Researcher: The target is a DUF910 family protein from Lactobacillales: MAIASRNYRTLYDVQQLLKEFNVFVYVGKRLYDIELMAIELDNLYQSGVVDNSTYTKAKIVLRKEHREEQTRIKRGKLY

The starting binder is a nanobody, numbered sequentially along its chain: ELQLVESGGGLVQAGGSLTVSCAASGFTSDFIFMHWSRQAPGKERELVATITSVGLIGYADTVKGRFTISRDNAKNTLYLQMNSLKPEDTAMYYCAREDAEDFDEIYWGQGTQVTVSG

Modelled complex:
């Protein structure tokens, strides 16, 4: 399956994309992992190995996952 | 009103240095990412440097080692220190902010012109 035709719905999907280019993200905190994945995705796009469509789909997932993780952290602090 | 206002652009000789700033106002939520992008005449806008809400930083290969992105959290201001400037760095420099609260929405400033002669 071509990378450009792939659906990206979860953080796992973006992790698999990065692994195909030998990029492995693990800092140990989910929020930091998401933010580092965004940097590495930007690097792949700037280098031309990931097209605009794939970049956009993956970046939307990262924005969504980031928002959800920040919400979870805020709720945990209230309790 | 949500605003990103860039400043500090100007004319500089090749090999020189310049710092551009981006002041953010009106934002009530935390950002996910902020970045500097640039657009030279006749070219597409390109990403220059990125900083995340926890301070992770990325640079385009063309500026790595010469440019430094930083943020003053107290002033809600983003900086780009540009050293060893080349004529190829001539461009309109834009600040951008990606908020956690608004999927798909990127806030852009109006840009500040950097011109490198020489």
């Amino acid at each position: 399956m071509a990378i450009a035709s792939r659906n990206y719905r979860t953080l796992y999907d973006v992790q698999q994309l990065l692994k195909e280019f030998n990029v492995f993200v693990y800092v140990g905190k989910r929020l930091y992992d998401i933010e580092l994945m965004a940097i590495e995705l930007d690097n792949l796009y700037q280098s031309g190995v990931v097209d605009n469509s794939t970049y956009t789909k993956a970046k939307i997932v990262l924005r969504k996952e980031h928002r959800e993780e920040q919400t979870r952290i805020k709720r945990g602090k209230l309790y | 009103e949500l605003q990103l206002v860039e400043s500090g652009g100007g004319l500089v000789q090749a090999g020189g240095s310049l710092t551009v700033s981006c002041a953010a106002s009106g934002f009530t939520s935390d950002f996910i990412f902020m970045h500097w992008s640039r657009q030279a005449p006749g070219k597409e806008r390109e990403l220059v440097a990125t900083i995340t809400s926890v301070g992770l930083i990325g640079y385009a290969d063309t500026v790595k080692g010469r440019f430094t992105i930083s943020r003053d959290n107290a002033k809600n201001t983003l900086y780009l220190q540009m050293n060893s400037l080349k004529p190829e760095d001539t461009a309109m420099y834009y600040c951008a902010r990606e908020d956690a609260e608004d999927f798909d929405e990127i806030y852009w400033g109006q840009g500040t012109q950097v011109t490198v002669s020489g």

Modeller: Every structure and outcome here is a computed prediction, with no experiment behind it.

Researcher: Is binding better after Phe33Pro in the binder's CDR1?

Modeller: No, it's predicted to be worse. Neither version has a reliable pose, so contacts can't explain why.

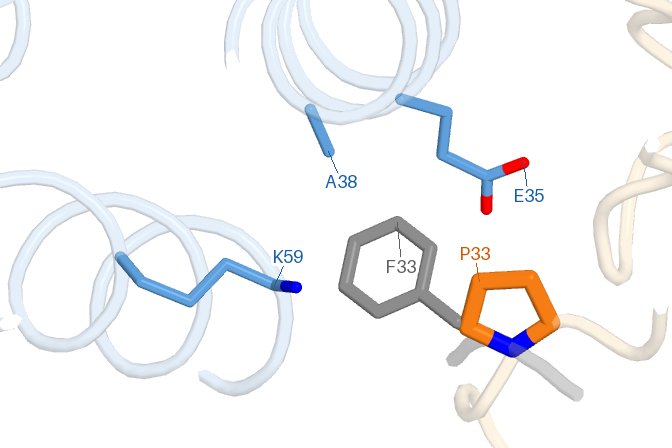
Phe33Pro near target Glu35, Ala38 and Lys59, with the old side chain gray, the new one orange and target residues blue. Only one of the repeated predictions is pictured each time, with dashes for its possible hydrogen bonds; the text counts only contacts that most of the models share.

Researcher: Does Ile32Thr, also in CDR1, hurt or help?

Modeller: It hurts predicted binding. Threonine is smaller and more polar, but the placement is too uncertain to show whether that matters.

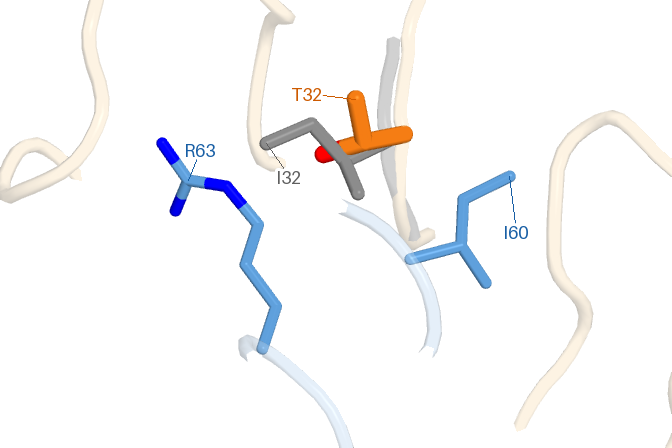
Ile32Thr near target Ile60 and Arg63, with the old binder laid onto the new pose.

Researcher: Should the CDR3 mutant Glu101Asp+Phe103Tyr bind worse than the start?

Modeller: No, it's predicted to bind about the same. Both swaps are conservative, and the pose stays unresolved. Neither is kept.

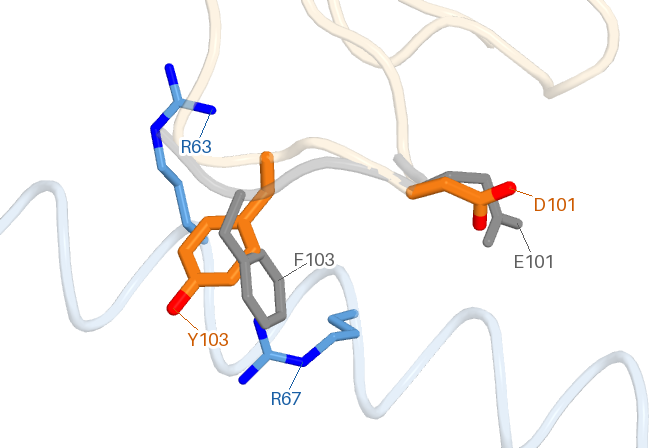
Glu101Asp+Phe103Tyr near target Arg63 and Arg67, with the old binder laid onto the new pose.

Researcher: Would Asp30Leu+Thr52Ile outcompete the start?

Modeller: No, it's expected to lose. These swaps make CDR1 and CDR2 more hydrophobic, but there is no dependable pose to interpret.

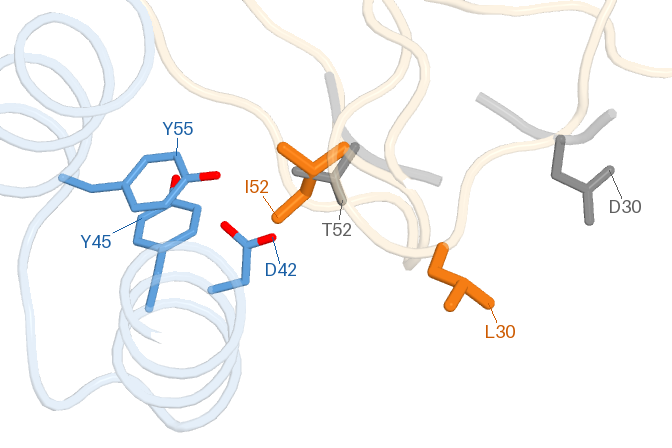
Asp30Leu+Thr52Ile near target Asp42, Tyr45 and Tyr55, with the old binder laid onto the new pose.

Researcher: Does Val54Leu in CDR2 improve the fit?

Modeller: Yes, predicted binding improves greatly. A credible pose appears, with Leu54 against target Leu31, Tyr32 and Glu35, and a backbone hydrogen bond to that glutamate. Leucine reaches farther than valine, which probably lets it cover this hydrophobic patch. This mutant becomes the working design.

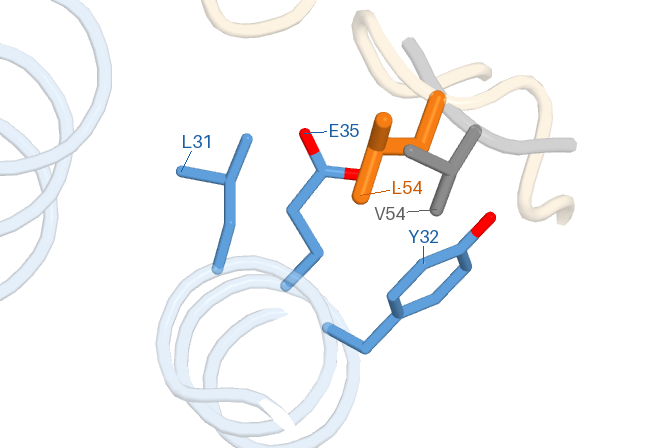
Val54Leu beside target Leu31, Tyr32 and Glu35.

Researcher: Is binding better after adding Glu98Gln in CDR3?

Modeller: No, it's predicted to be far worse. Glu98 forms salt bridges with target Lys59 and Arg63, and with glutamine the pose becomes uncertain. The two side chains are similar in size, so the negative charge is probably what matters.

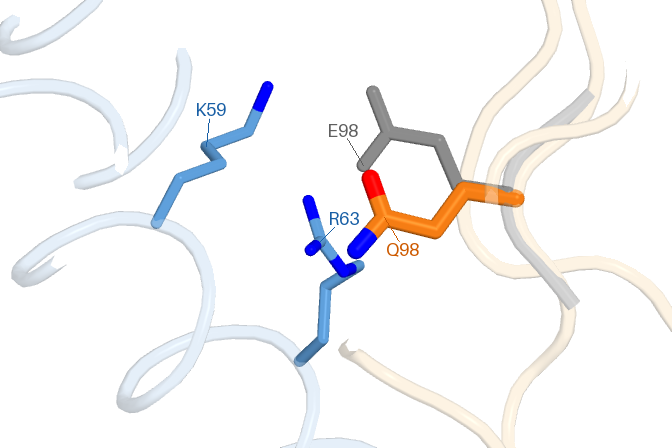
Glu98Gln near target Lys59 and Arg63, with the mutant laid onto the earlier pose.

Researcher: Does Ser53Gly in CDR2 help or hurt?

Modeller: It hurts predicted binding badly. Ser53 hydrogen-bonds to target Glu35 and His66, whereas glycine only grazes Glu35, so the missing hydroxyl is a likely cause. Elsewhere, binder Phe103 gains contact with target Arg67, while binder Glu98 stops packing against target Arg63.

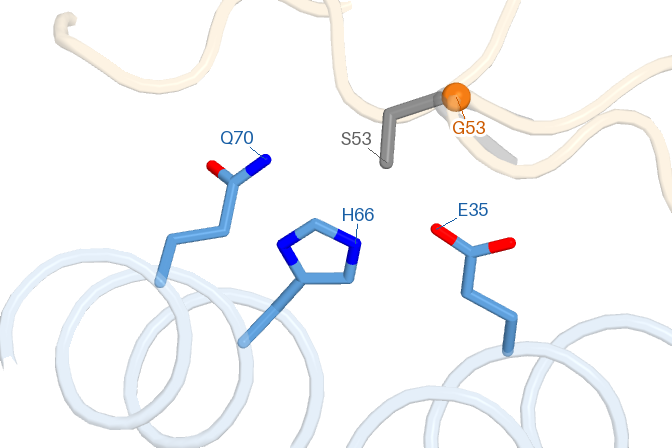
Ser53Gly beside target Glu35, His66 and Gln70.

Researcher: Should Leu54Ile+Glu101Tyr bind worse than the working design?

Modeller: Yes, far worse by prediction. Leu54's packing and Glu101's backbone hydrogen bond to target Arg67 give way to an unresolved pose. Isoleucine branches near the backbone, like the original valine, and may fit the patch poorly, but either swap could be responsible.

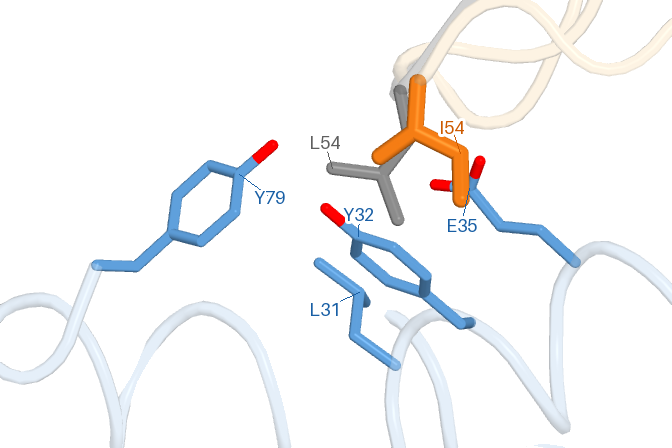
Leu54Ile with target Leu31, Tyr32, Glu35 and Tyr79.

Researcher: Would Leu54Lys outcompete the working design?

Modeller: No, it's expected to lose heavily. Lysine could in principle pair with target Glu35, yet no reliable pose remains. That suggests covering target Leu31 and Tyr32 matters more here than matching a charge.

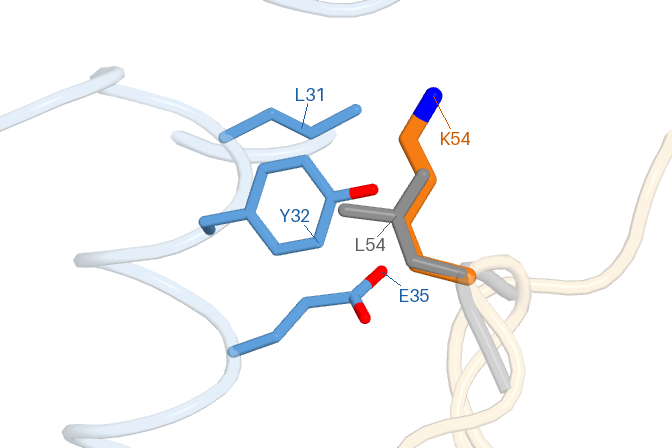
Leu54Lys near target Leu31, Tyr32 and Glu35, with the mutant laid onto the earlier pose.

Researcher: Does Gly58Val in CDR2 improve complementarity?

Modeller: No, modelled binding worsens sharply. Valine rests against target Ile39, which glycine only brushes, but the binder's framework residue Leu47 loses its backbone hydrogen bond to target Gln46. The added bulk may shift how the binder sits.

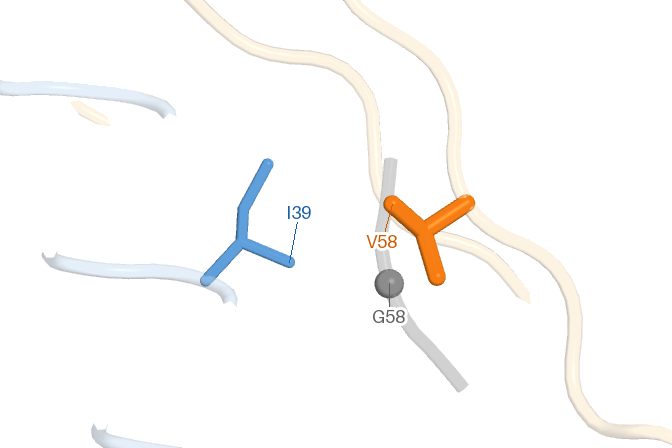
Gly58Val beside target Ile39.

Researcher: Is binding better after Ile57Thr+Phe103Pro?

Modeller: No, the prediction is worse. Position 57 in CDR2 skims target Ile39 either way. Phe103 lies against target Ile60, Arg63 and Lys64, while proline keeps only the packing and backbone hydrogen bond with Arg63. Losing the aromatic ring is a plausible cause, though the swaps aren't separated.

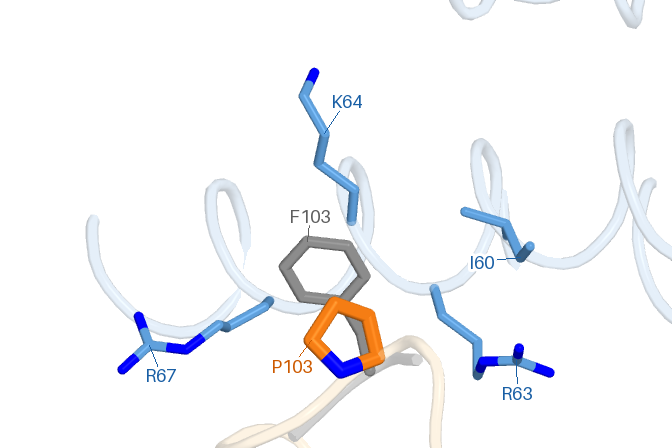
Phe103Pro with target Ile60, Arg63, Lys64 and Arg67.

Researcher: Does Ala100Tyr in CDR3 hurt or help?

Modeller: It hurts predicted binding a great deal. Tyrosine keeps the backbone hydrogen bond to target Arg67 and adds packing against Arg67 and Gln70. However, binder Phe33 and Glu98 lose their packing with target Lys59 and Arg63, respectively. The large ring may gain its contacts at the expense of more valuable ones.

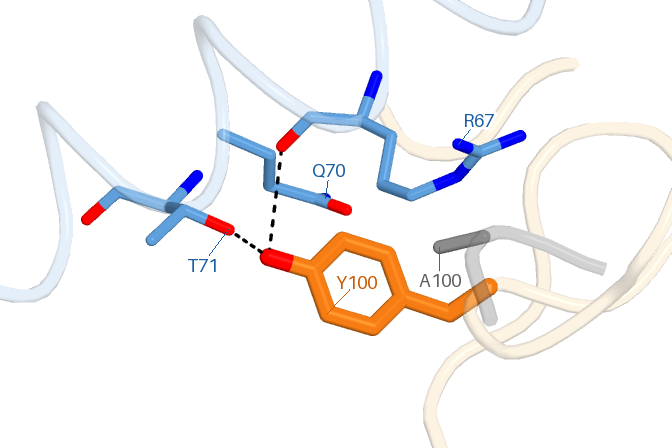
Ala100Tyr beside target Arg67, Gln70 and Thr71.

Researcher: Should Ala100Lys bind worse than the working design?

Modeller: Yes, it's predicted to be worse. Lysine meets target Gln70 but loses the hydrogen bond to Arg67 and sits near Lys74, which may repel it. Binder Phe103 picks up target Arg67, yet target Lys59 loses both Phe33's packing and Glu98's salt bridge. Both larger replacements for Ala100 seem to disturb the same region.

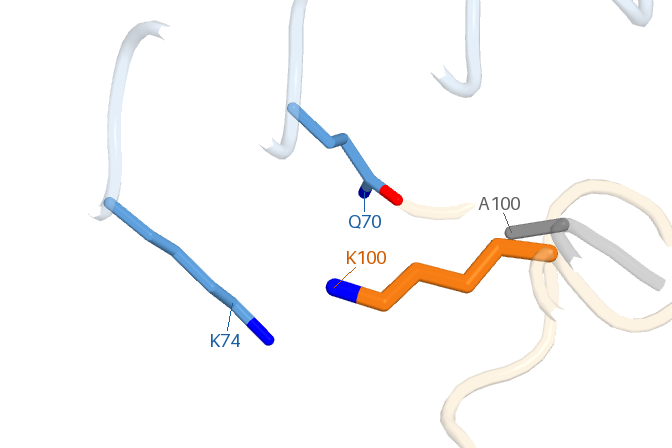
Ala100Lys beside target Gln70 and Lys74.

Researcher: Would Ile32Val+Asp104Glu outcompete the working design?

Modeller: Yes, the prediction is that it would. Val32 keeps isoleucine's contact with target His66 and drops the one with Arg63, while position 104 in CDR3 still only grazes target Ile60 and Arg63. Target Arg67 gains packing from binder Phe103 and loses its backbone hydrogen bond with binder Ala100. These trades don't clearly explain the gain or single out either swap. Both join the working design.

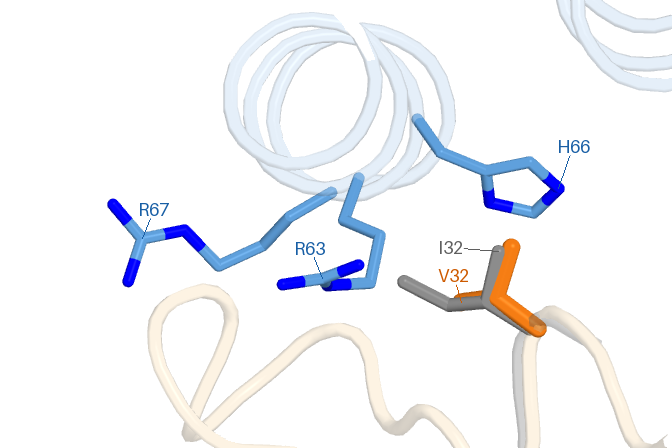
Ile32Val with target Arg63, His66 and Arg67.

Researcher: Does Ala100Ser+Phe103Val improve the fit?

Modeller: No, computed binding worsens. Serine scarcely reaches target Arg67, where alanine now packs. Val103 holds on to target Arg63 and Lys64 but loses Ile60 and Arg67. Binder Glu104 gains packing against target Ile60, apparently too little to compensate.

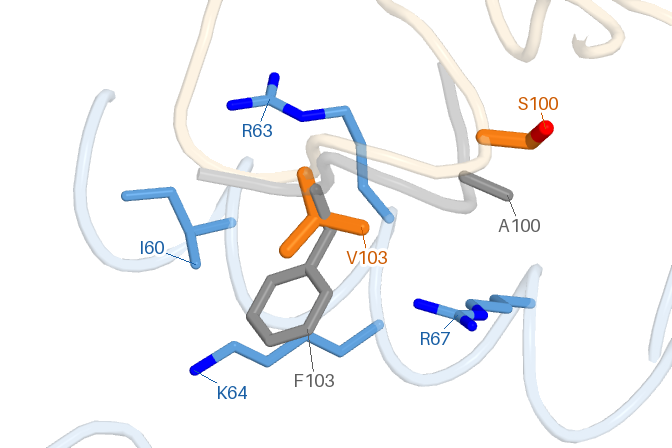
Ala100Ser+Phe103Val with target Ile60, Arg63, Lys64 and Arg67.

Researcher: Is binding better after Phe103Val alone?

Modeller: No, it's predicted to be worse. Here valine makes no lasting contact with the target. Phenylalanine's broad ring probably suits the surface formed by target Ile60 and the hydrocarbon stems of Arg63, Lys64 and Arg67, which valine seems too short to span.

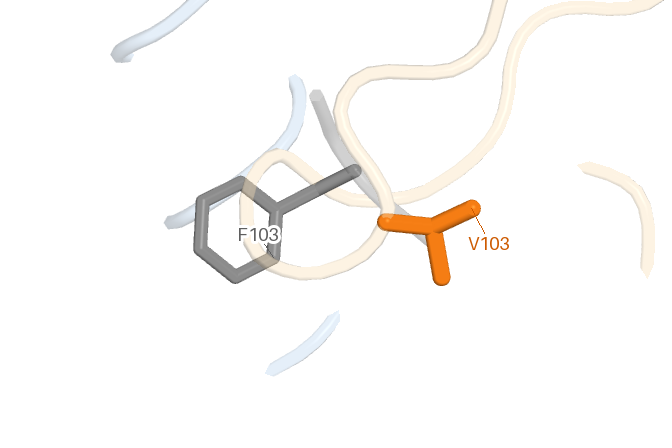
Phe103Val, with the old binder laid onto the new pose and no target residue close enough to draw.

Researcher: Does Ser53Arg+Leu54His help or hurt?

Modeller: It hurts predicted binding severely, and no trustworthy pose remains. The swaps replace both the serine that bonds to target Glu35 and His66 and the leucine that covers target Leu31 and Tyr32. Arginine's bulk, histidine's polarity or both could be responsible.

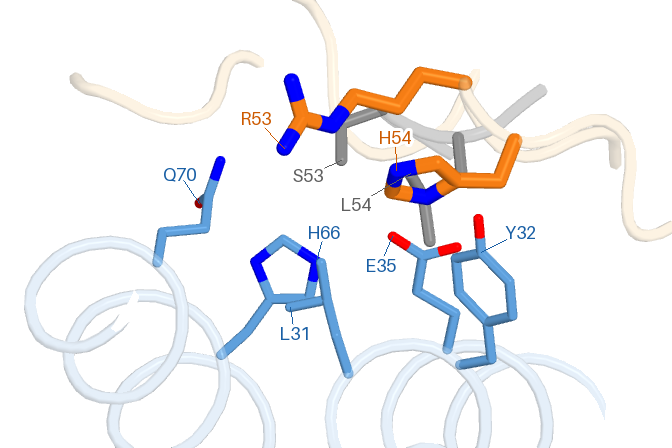
Ser53Arg+Leu54His with target Leu31, Tyr32, Glu35, His66 and Gln70.

Researcher: Which design is best overall?

Modeller: Ile32Val+Val54Leu+Asp104Glu, which has a confidently modelled interface and is predicted to bind far better than the start: ELQLVESGGGLVQAGGSLTVSCAASGFTSDFVFMHWSRQAPGKERELVATITSLGLIGYADTVKGRFTISRDNAKNTLYLQMNSLKPEDTAMYYCAREDAEDFEEIYWGQGTQVTVSG

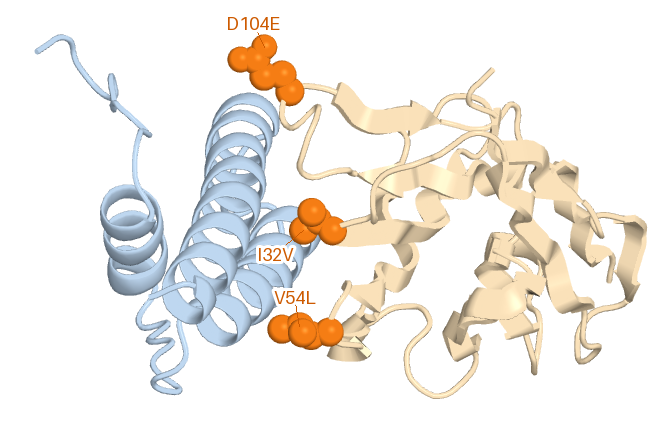
The whole final complex, with the target pale blue, the binder pale orange and side chains that differ from the start as orange spheres.

Researcher: What does this target want from a binder?

Modeller: The predictions favor a binder that grips two neighboring helical surfaces. Around target Glu35, they favor leucine at binder position 54 to cover target Leu31 and Tyr32, and a small hydrogen-bonding serine at 53. Binder Thr52 also bonds to that glutamate, Leu56 packs alongside, and framework Leu47 meets target Asp42 and Gln46.

On the basic surface, they favor a negative charge at binder position 98 for target Lys59 and Arg63, and an aromatic ring at 103. Binder Phe33 spans the two surfaces, and Val32, favored together with Glu104, rests against target His66.

They also favor keeping binder Gly58 and Ala100 small, since larger side chains there gain local contacts while losing others. Avoid neutralizing Glu98, removing Ser53's hydroxyl, shrinking Phe103, or making Leu54 shorter or positively charged.